Q: The target is a DUF309 domain-containing protein from Rhodobacterales.

Target sequence: MAWTGPLTLPPEPYFPGQNTRPSETYFAPFKAGVSGGVGELEECAAFSAGLSAFGERYYWEAHEFWEPVWMALPQNSVEKLFLRGLIQLANAGLKARMGKDGAALRILKLADAALAEALVRAGDAPILGMSRGAVQGLRRQAIEDSASIVHYDA

Starting minibinder sequence: MSEKEKKKVLEDGIKAIEENKELVKRDPSQALKVADNIKRTRETFNKYLGGEPVMKDALDKMKILISELRNPQTSTGDHVFLLDVVLSIFE

The two are predicted to dock like this:
């Protein structure tokens, strides 16, 4: 793991078209350390930063942190498919926070399809260190800002 | 901002998207950079064309150009996914 310093998120989450895109300085140290095989990528600072940003409802930032990790994962791996699903889950959360419920639902369906397939391939094994329960928690958080999606999903 | 200046913003942005399409076709390893450049073009459109009638045309043109890269016969799955992410931002 190349970067071990603290995560400093921008003063506010980025909502494209509504506020200012954060400086690349928030991301570059984390992106520089993205290398290695699945085990190294699972523990890399960019992956953890994406989880932390997601938990803070900084969904665009989670997406940005995760993109280089996703690109570096082995082609056709369960992990690459899984992180594709997490990236789309973050994008669904972004749209839900922006009040774009139709877009949020469409993107959520893409996330669900990728995550479901990855979980089938993995069986009971965690993917990038994440259990099925952890994934359900992220999903629940992503949709919580859209009452219509929460109702639809129930 | 004059109508001439808005037209130039549109023309420059579309040209940038076309250049980035050609870049990722020649060098798929540039896919993350291409995705970021296209995202920045959208941000520029929002900044200078937001609220203008021309903004719909700008977004439609972006969608058409980006969707040409979704052809599975000419694009890798990686940059198709990244461009799908970019396209979803415009909704």
């Amino acid at each position: 793991m190349a970067w071990t310093g603290p995560l400093t998120l921008p003063p506010e989450p980025y909502f494209p078209g509504q506020n200012t895109r954060p400086s690349e300085t928030y991301f570059a140290p984390f992106k520089a350390g993205v290398s290695g095989g699945v085990g190294e990528l699972e523990e890399c600072a960019a992956f953890s930063a994406g989880l932390s940003a997601f938990g803070e409802r900084y969904y665009w930032e989670a997406h940005e942190f995760w993109e280089p990790v996703w690109m570096a994962l082995p082609q056709n791996s369960v992990e690459k498919l899984f992180l594709r699903g997490l990236i789309q889950l973050a994008n669904a959360g972004l749209k839900a926070r922006m009040g774009k419920d139709g877009a949020a639902l469409r993107i959520l369906k893409l996330a669900d399809a990728a995550l479901a397939e990855a979980l089938v391939r993995a069986g009971d094994a965690p993917i990038l260190g994440m259990s099925r329960g952890a994934v359900q928690g992220l999903r629940r958080q992503a949709i919580e800002d859209s009452a219509s999606i929460v109702h639809y999903d129930a | 901002m004059s109508e001439k200046e808005k037209k130039k913003v549109l023309e420059d942005g579309i040209k940038a998207i076309e250049e980035n399409k050609e870049l990722v076709k020649r060098d798929p390893s540039q896919a993350l950079k291409v995705a970021d450049n296209i995202k920045r073009t959208r941000e520029t459109f929002n900044k200078y064309l937001g609220g203008e009638p021309v903004m719909k045309d700008a977004l439609d043109k972006m969608k058409i150009l980006i969707s040409e890269l979704r052809n599975p016969q000419t694009s890798t799955g990686d940059h198709v996914f990244l461009l799908d992410v970019v396209l979803s931002i415009f909704e």

A: Every structure and outcome here is a computed prediction, untested by experiment.

Q: Is the binder mutation L32F favourable or unfavourable for binding?

A: It is predicted to be unfavourable. L32, in the binder's second helix, rests against target E67, P68 and M71. With phenylalanine there, the complex has no reliable modelled arrangement. The rigid ring may fit less well than leucine, but there are no new contacts to check that against.

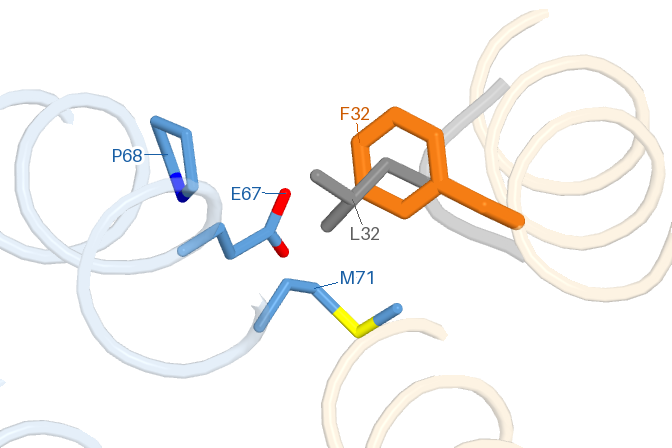
L32F beside target E67, P68 and M71, with the old side chain in gray, the new one in orange and target residues in blue. In every panel, a dashed line is a polar contact in that particular model; the description keeps to bonds found in a majority of the models.

Q: Does D36K improve or worsen binding to the target?

A: Neither; it looks neutral in the prediction. D36, also in the second helix, forms a salt bridge with target R21 but lies near the like charge of target E64. Lysine gives up both and only grazes target E67, while binder K39 loses its hydrogen bond to target H63. The aspartate's attraction and repulsion may roughly cancel. The starting design remains the template.

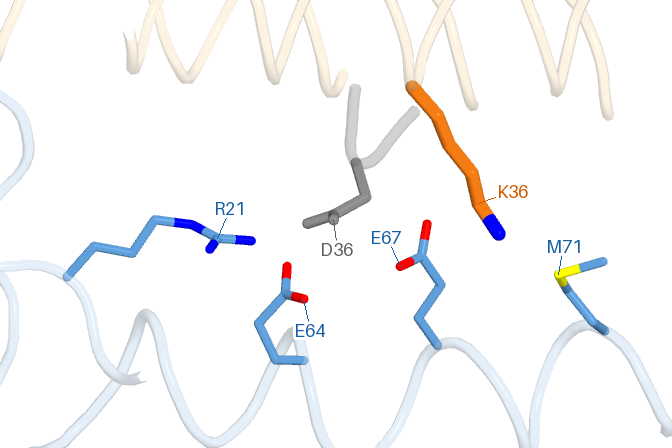
D36K with target R21, E64, E67 and M71.

Q: Does the F81H variant gain or lose affinity compared with the template?

A: It is expected to lose affinity. F81, in the binder's fourth helix, nestles among target W70, R84, I87 and Q88. With histidine, no dependable pose emerges. A smaller, more polar ring is probably a poor substitute against tryptophan and isoleucine.

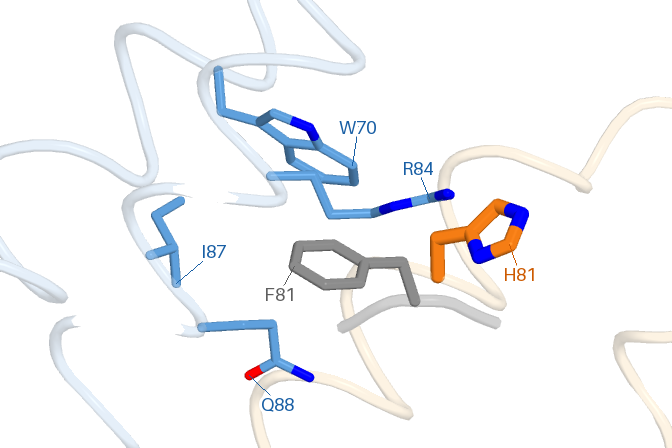
F81H among target W70, R84, I87 and Q88.

Q: Would D36Q bind better or worse than the template?

A: About the same, as modelled. Glutamine trades the salt bridge with target R21 for contact with target M71. Binder L32 leaves target E67 and P68, while the backbone of binder G77 gains a hydrogen bond to target R84. Again, the charge at position 36 seems dispensable.

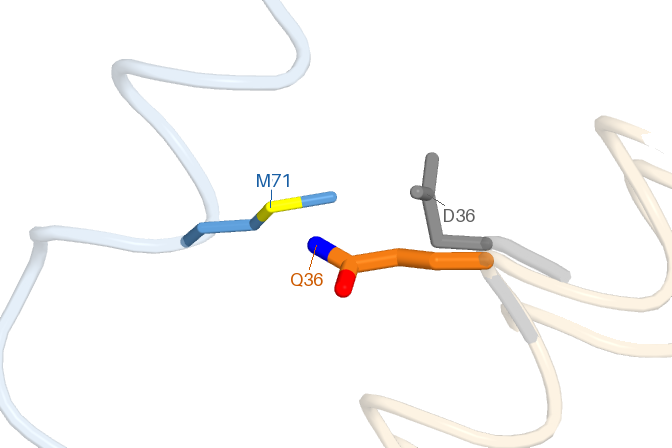
D36Q near target M71, with the old binder laid onto the new pose.

Q: What is your verdict on D12E: a help, a hindrance or neither?

A: Neither, according to the prediction. This position in the binder's first helix makes no lasting contact with the target as either residue. The mutation keeps the charge and adds just one methylene, so little change is unsurprising.

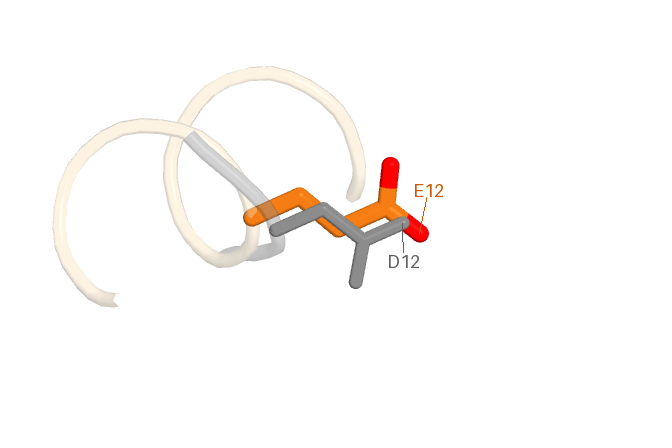
D12E, with no target residue close enough to draw.

Q: Is D78L favourable or unfavourable?

A: The prediction is unfavourable. D78, in the binder's fourth helix, lies against target W70 and M71 and forms a salt bridge with target K80. The leucine variant cannot be placed on the target with confidence. Although tryptophan and methionine might seem to invite a hydrophobic partner, leucine cannot pair with the lysine, which may be the greater loss.

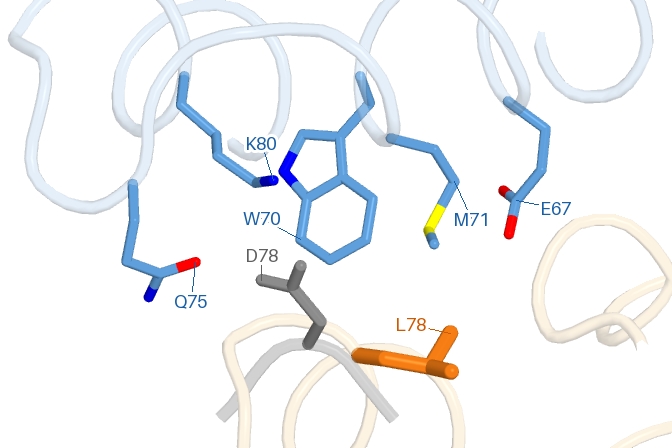
D78L with target E67, W70, M71, Q75 and K80.

Q: Does L32Y improve or worsen binding?

A: Neither; predicted binding holds level. Of leucine's three target partners, tyrosine keeps only M71, and binder D78 loses its own contact with that methionine. Since tyrosine is tolerated, ring size alone cannot account for the phenylalanine result. The hydroxyl may suit these partly polar surroundings, but the contacts do not settle it.

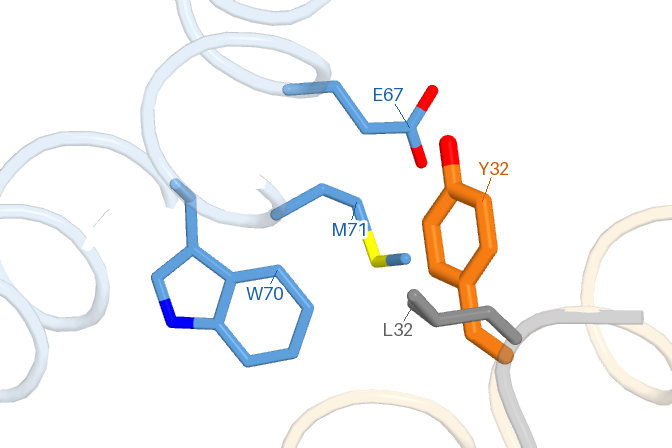
L32Y with target E67, W70 and M71, the old binder laid onto the new pose.

Q: Does I89L gain or lose affinity?

A: Predicted affinity is conserved. I89, late in the binder's fourth helix, makes a backbone hydrogen bond to target K95. Leucine keeps that bond, which does not directly involve the binder's side chain, and also touches target H63. The extra contact brings no clear benefit.

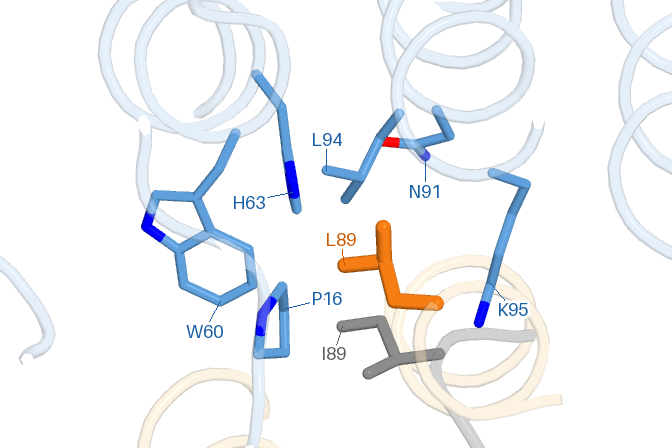
I89L with target P16, W60, H63, N91, L94 and K95.

Q: Would D36L bind better or worse?

A: It is computed to bind about the same. Like glutamine, leucine drops the salt bridge with target R21 and meets target M71. The pose shifts: binder L32 leaves target E67 and P68, and binder D84 reaches target L110. Position 36 thus accepts acidic, basic, polar and aliphatic side chains. The template is still the starting design.

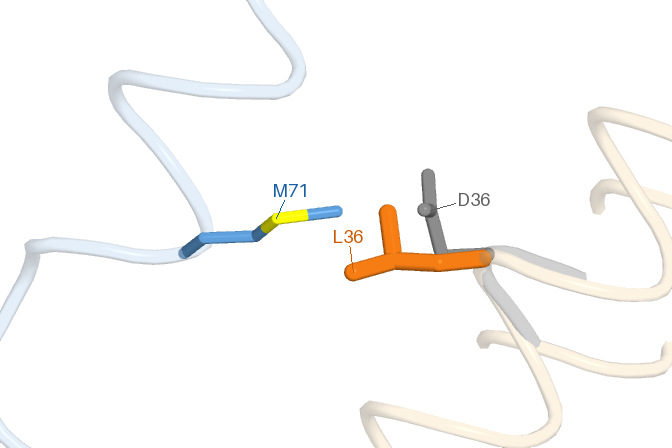
D36L near target M71, with the old binder laid onto the new pose.

Q: Is K56Q a help, a hindrance or neither?

A: A predicted help, and it becomes the new template. Neither lysine nor glutamine at this position in the binder's third helix steadily touches the target. The only new feature is that binder D36 comes near target E24, a like charge, which does not explain a gain. Removing a positive charge might act indirectly.

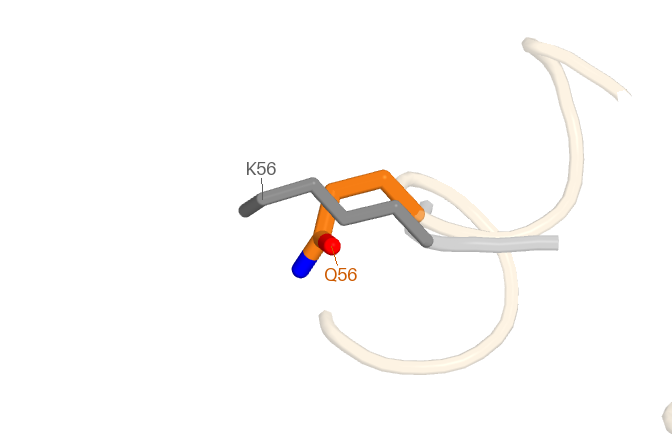
K56Q, with no target residue near enough to show.

Q: On that template, is D36W favourable or unfavourable?

A: It is modelled as unfavourable. Here D36 pairs with target R21 and sits near the acidic target residues E24 and E64. Tryptophan leaves the binder without a trustworthy pose. Lysine, glutamine and leucine all gave up that salt bridge at no clear cost, albeit on the earlier template, so the bulky indole is the likelier problem.

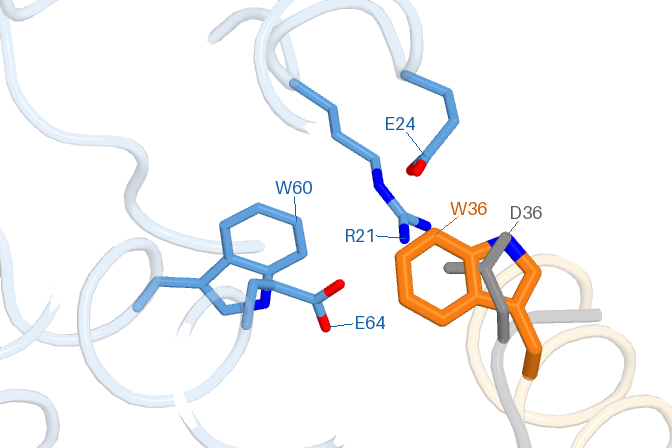
D36W with target R21, E24, W60 and E64, the variant laid onto the earlier design's pose.

Q: Does V80I improve or worsen binding?

A: It greatly improves predicted binding, and the template now carries K56Q/V80I. Position 80 is in the binder's fourth helix, next to F81, but neither valine nor isoleucine makes a persistent target contact. Binder D36 is no longer near target E24, though that hardly explains so large a gain. The extra methylene may steady the helix within the binder's own fold.

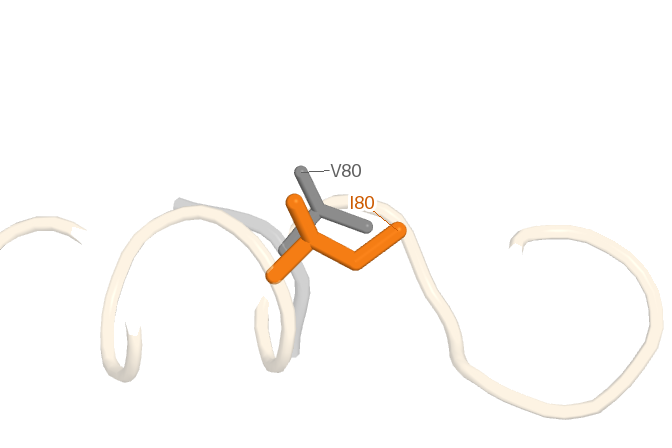
V80I, with no target residue within drawing range.

Q: Does Q73K gain or lose affinity?

A: It loses affinity in the prediction. Q73 lies in the binder loop leading into the fourth helix, and neither it nor the lysine holds a steady target contact in this comparison. The contacts leave the loss unexplained, and the template keeps glutamine.

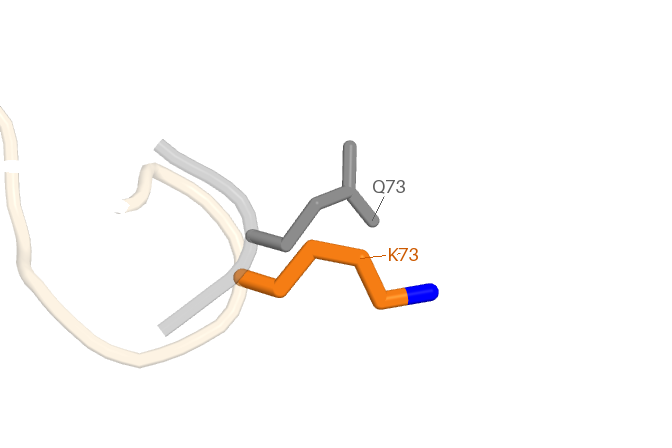
Q73K, with no target residue close enough to appear.

Q: Would F90L bind better or worse?

A: Far worse, by prediction. F90, at the end of the binder's fourth helix, leans on P16 in a target loop. Leucine loses that contact, and neighbouring binder I89 comes away from target L94. Binder N46 picks up target G17, but binder R42 nears the like charge of target K100. Aromatic rings stack well on proline, and leucine may be too short to hold this end in place.

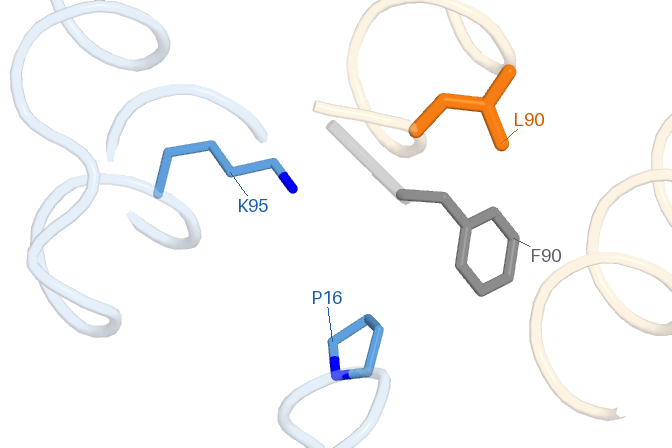
F90L with target P16 and K95.

Q: Is G51E a help, a hindrance or neither?

A: A large predicted help, so it is carried forward. Position 51, in the loop between the binder's second and third helices, has no stable target contact before or after. The pose shifts, however: binder V54 settles on target P16, binder D57 packs against target Y14 and hydrogen-bonds to it, and binder L32 leaves target E67, P68 and M71. Replacing a flexible glycine may bias the loop toward this arrangement, so the effect seems indirect.

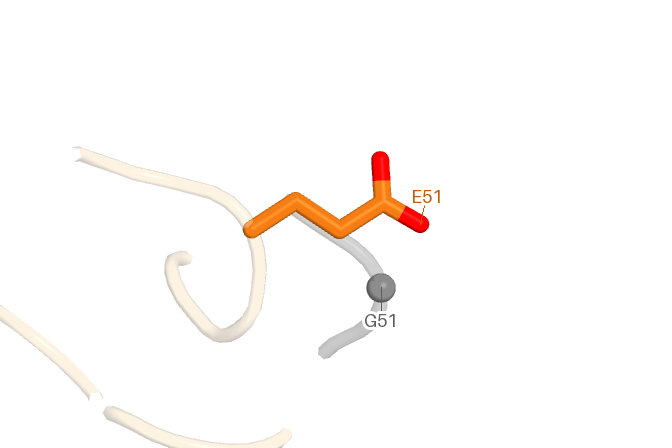
G51E, with the old binder laid onto the new pose and no target residue close enough to draw.

Q: Which design is best overall?

A: The G51E/K56Q/V80I variant, which has a confidently modelled interface and is predicted to bind far better than the start. None of its three mutated residues steadily touches the target.

Final sequence: MSEKEKKKVLEDGIKAIEENKELVKRDPSQALKVADNIKRTRETFNKYLGEEPVMQDALDKMKILISELRNPQTSTGDHIFLLDVVLSIFE

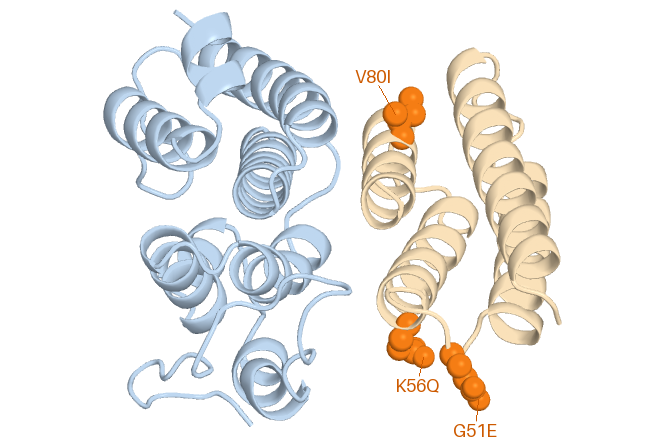
The final complex, with the target pale blue, the binder pale orange and the side chains that differ from the start as orange spheres.

Q: What does this target want from a binder?

A: The predictions favour a fourth helix anchored by a hydrophobic ring at F81, set among target W70, R84, I87 and Q88. They also favour aspartate at binder position 78, which touches target W70 and pairs with target K80 at the start and R84 in the final design. The aliphatic binder residues L82 and V85 cover target W70 and H63, while binder E91 forms a salt bridge with target R106.

In the final pose, the third helix takes over from the second in meeting the target's charges. Binder D57 and D60 pair with target R21, and binder K61 with target E64 and E67, while binder V54 covers target P16. These positions were not mutated, so their roles rest on modelled contacts alone.

Away from direct contact, the predictions prefer binder E51, Q56 and I80. They argue against histidine at 81, leucine at 78, lysine at 73, phenylalanine at 32, tryptophan at the otherwise tolerant 36 and, most strongly, leucine in place of F90, each judged on the template of the time.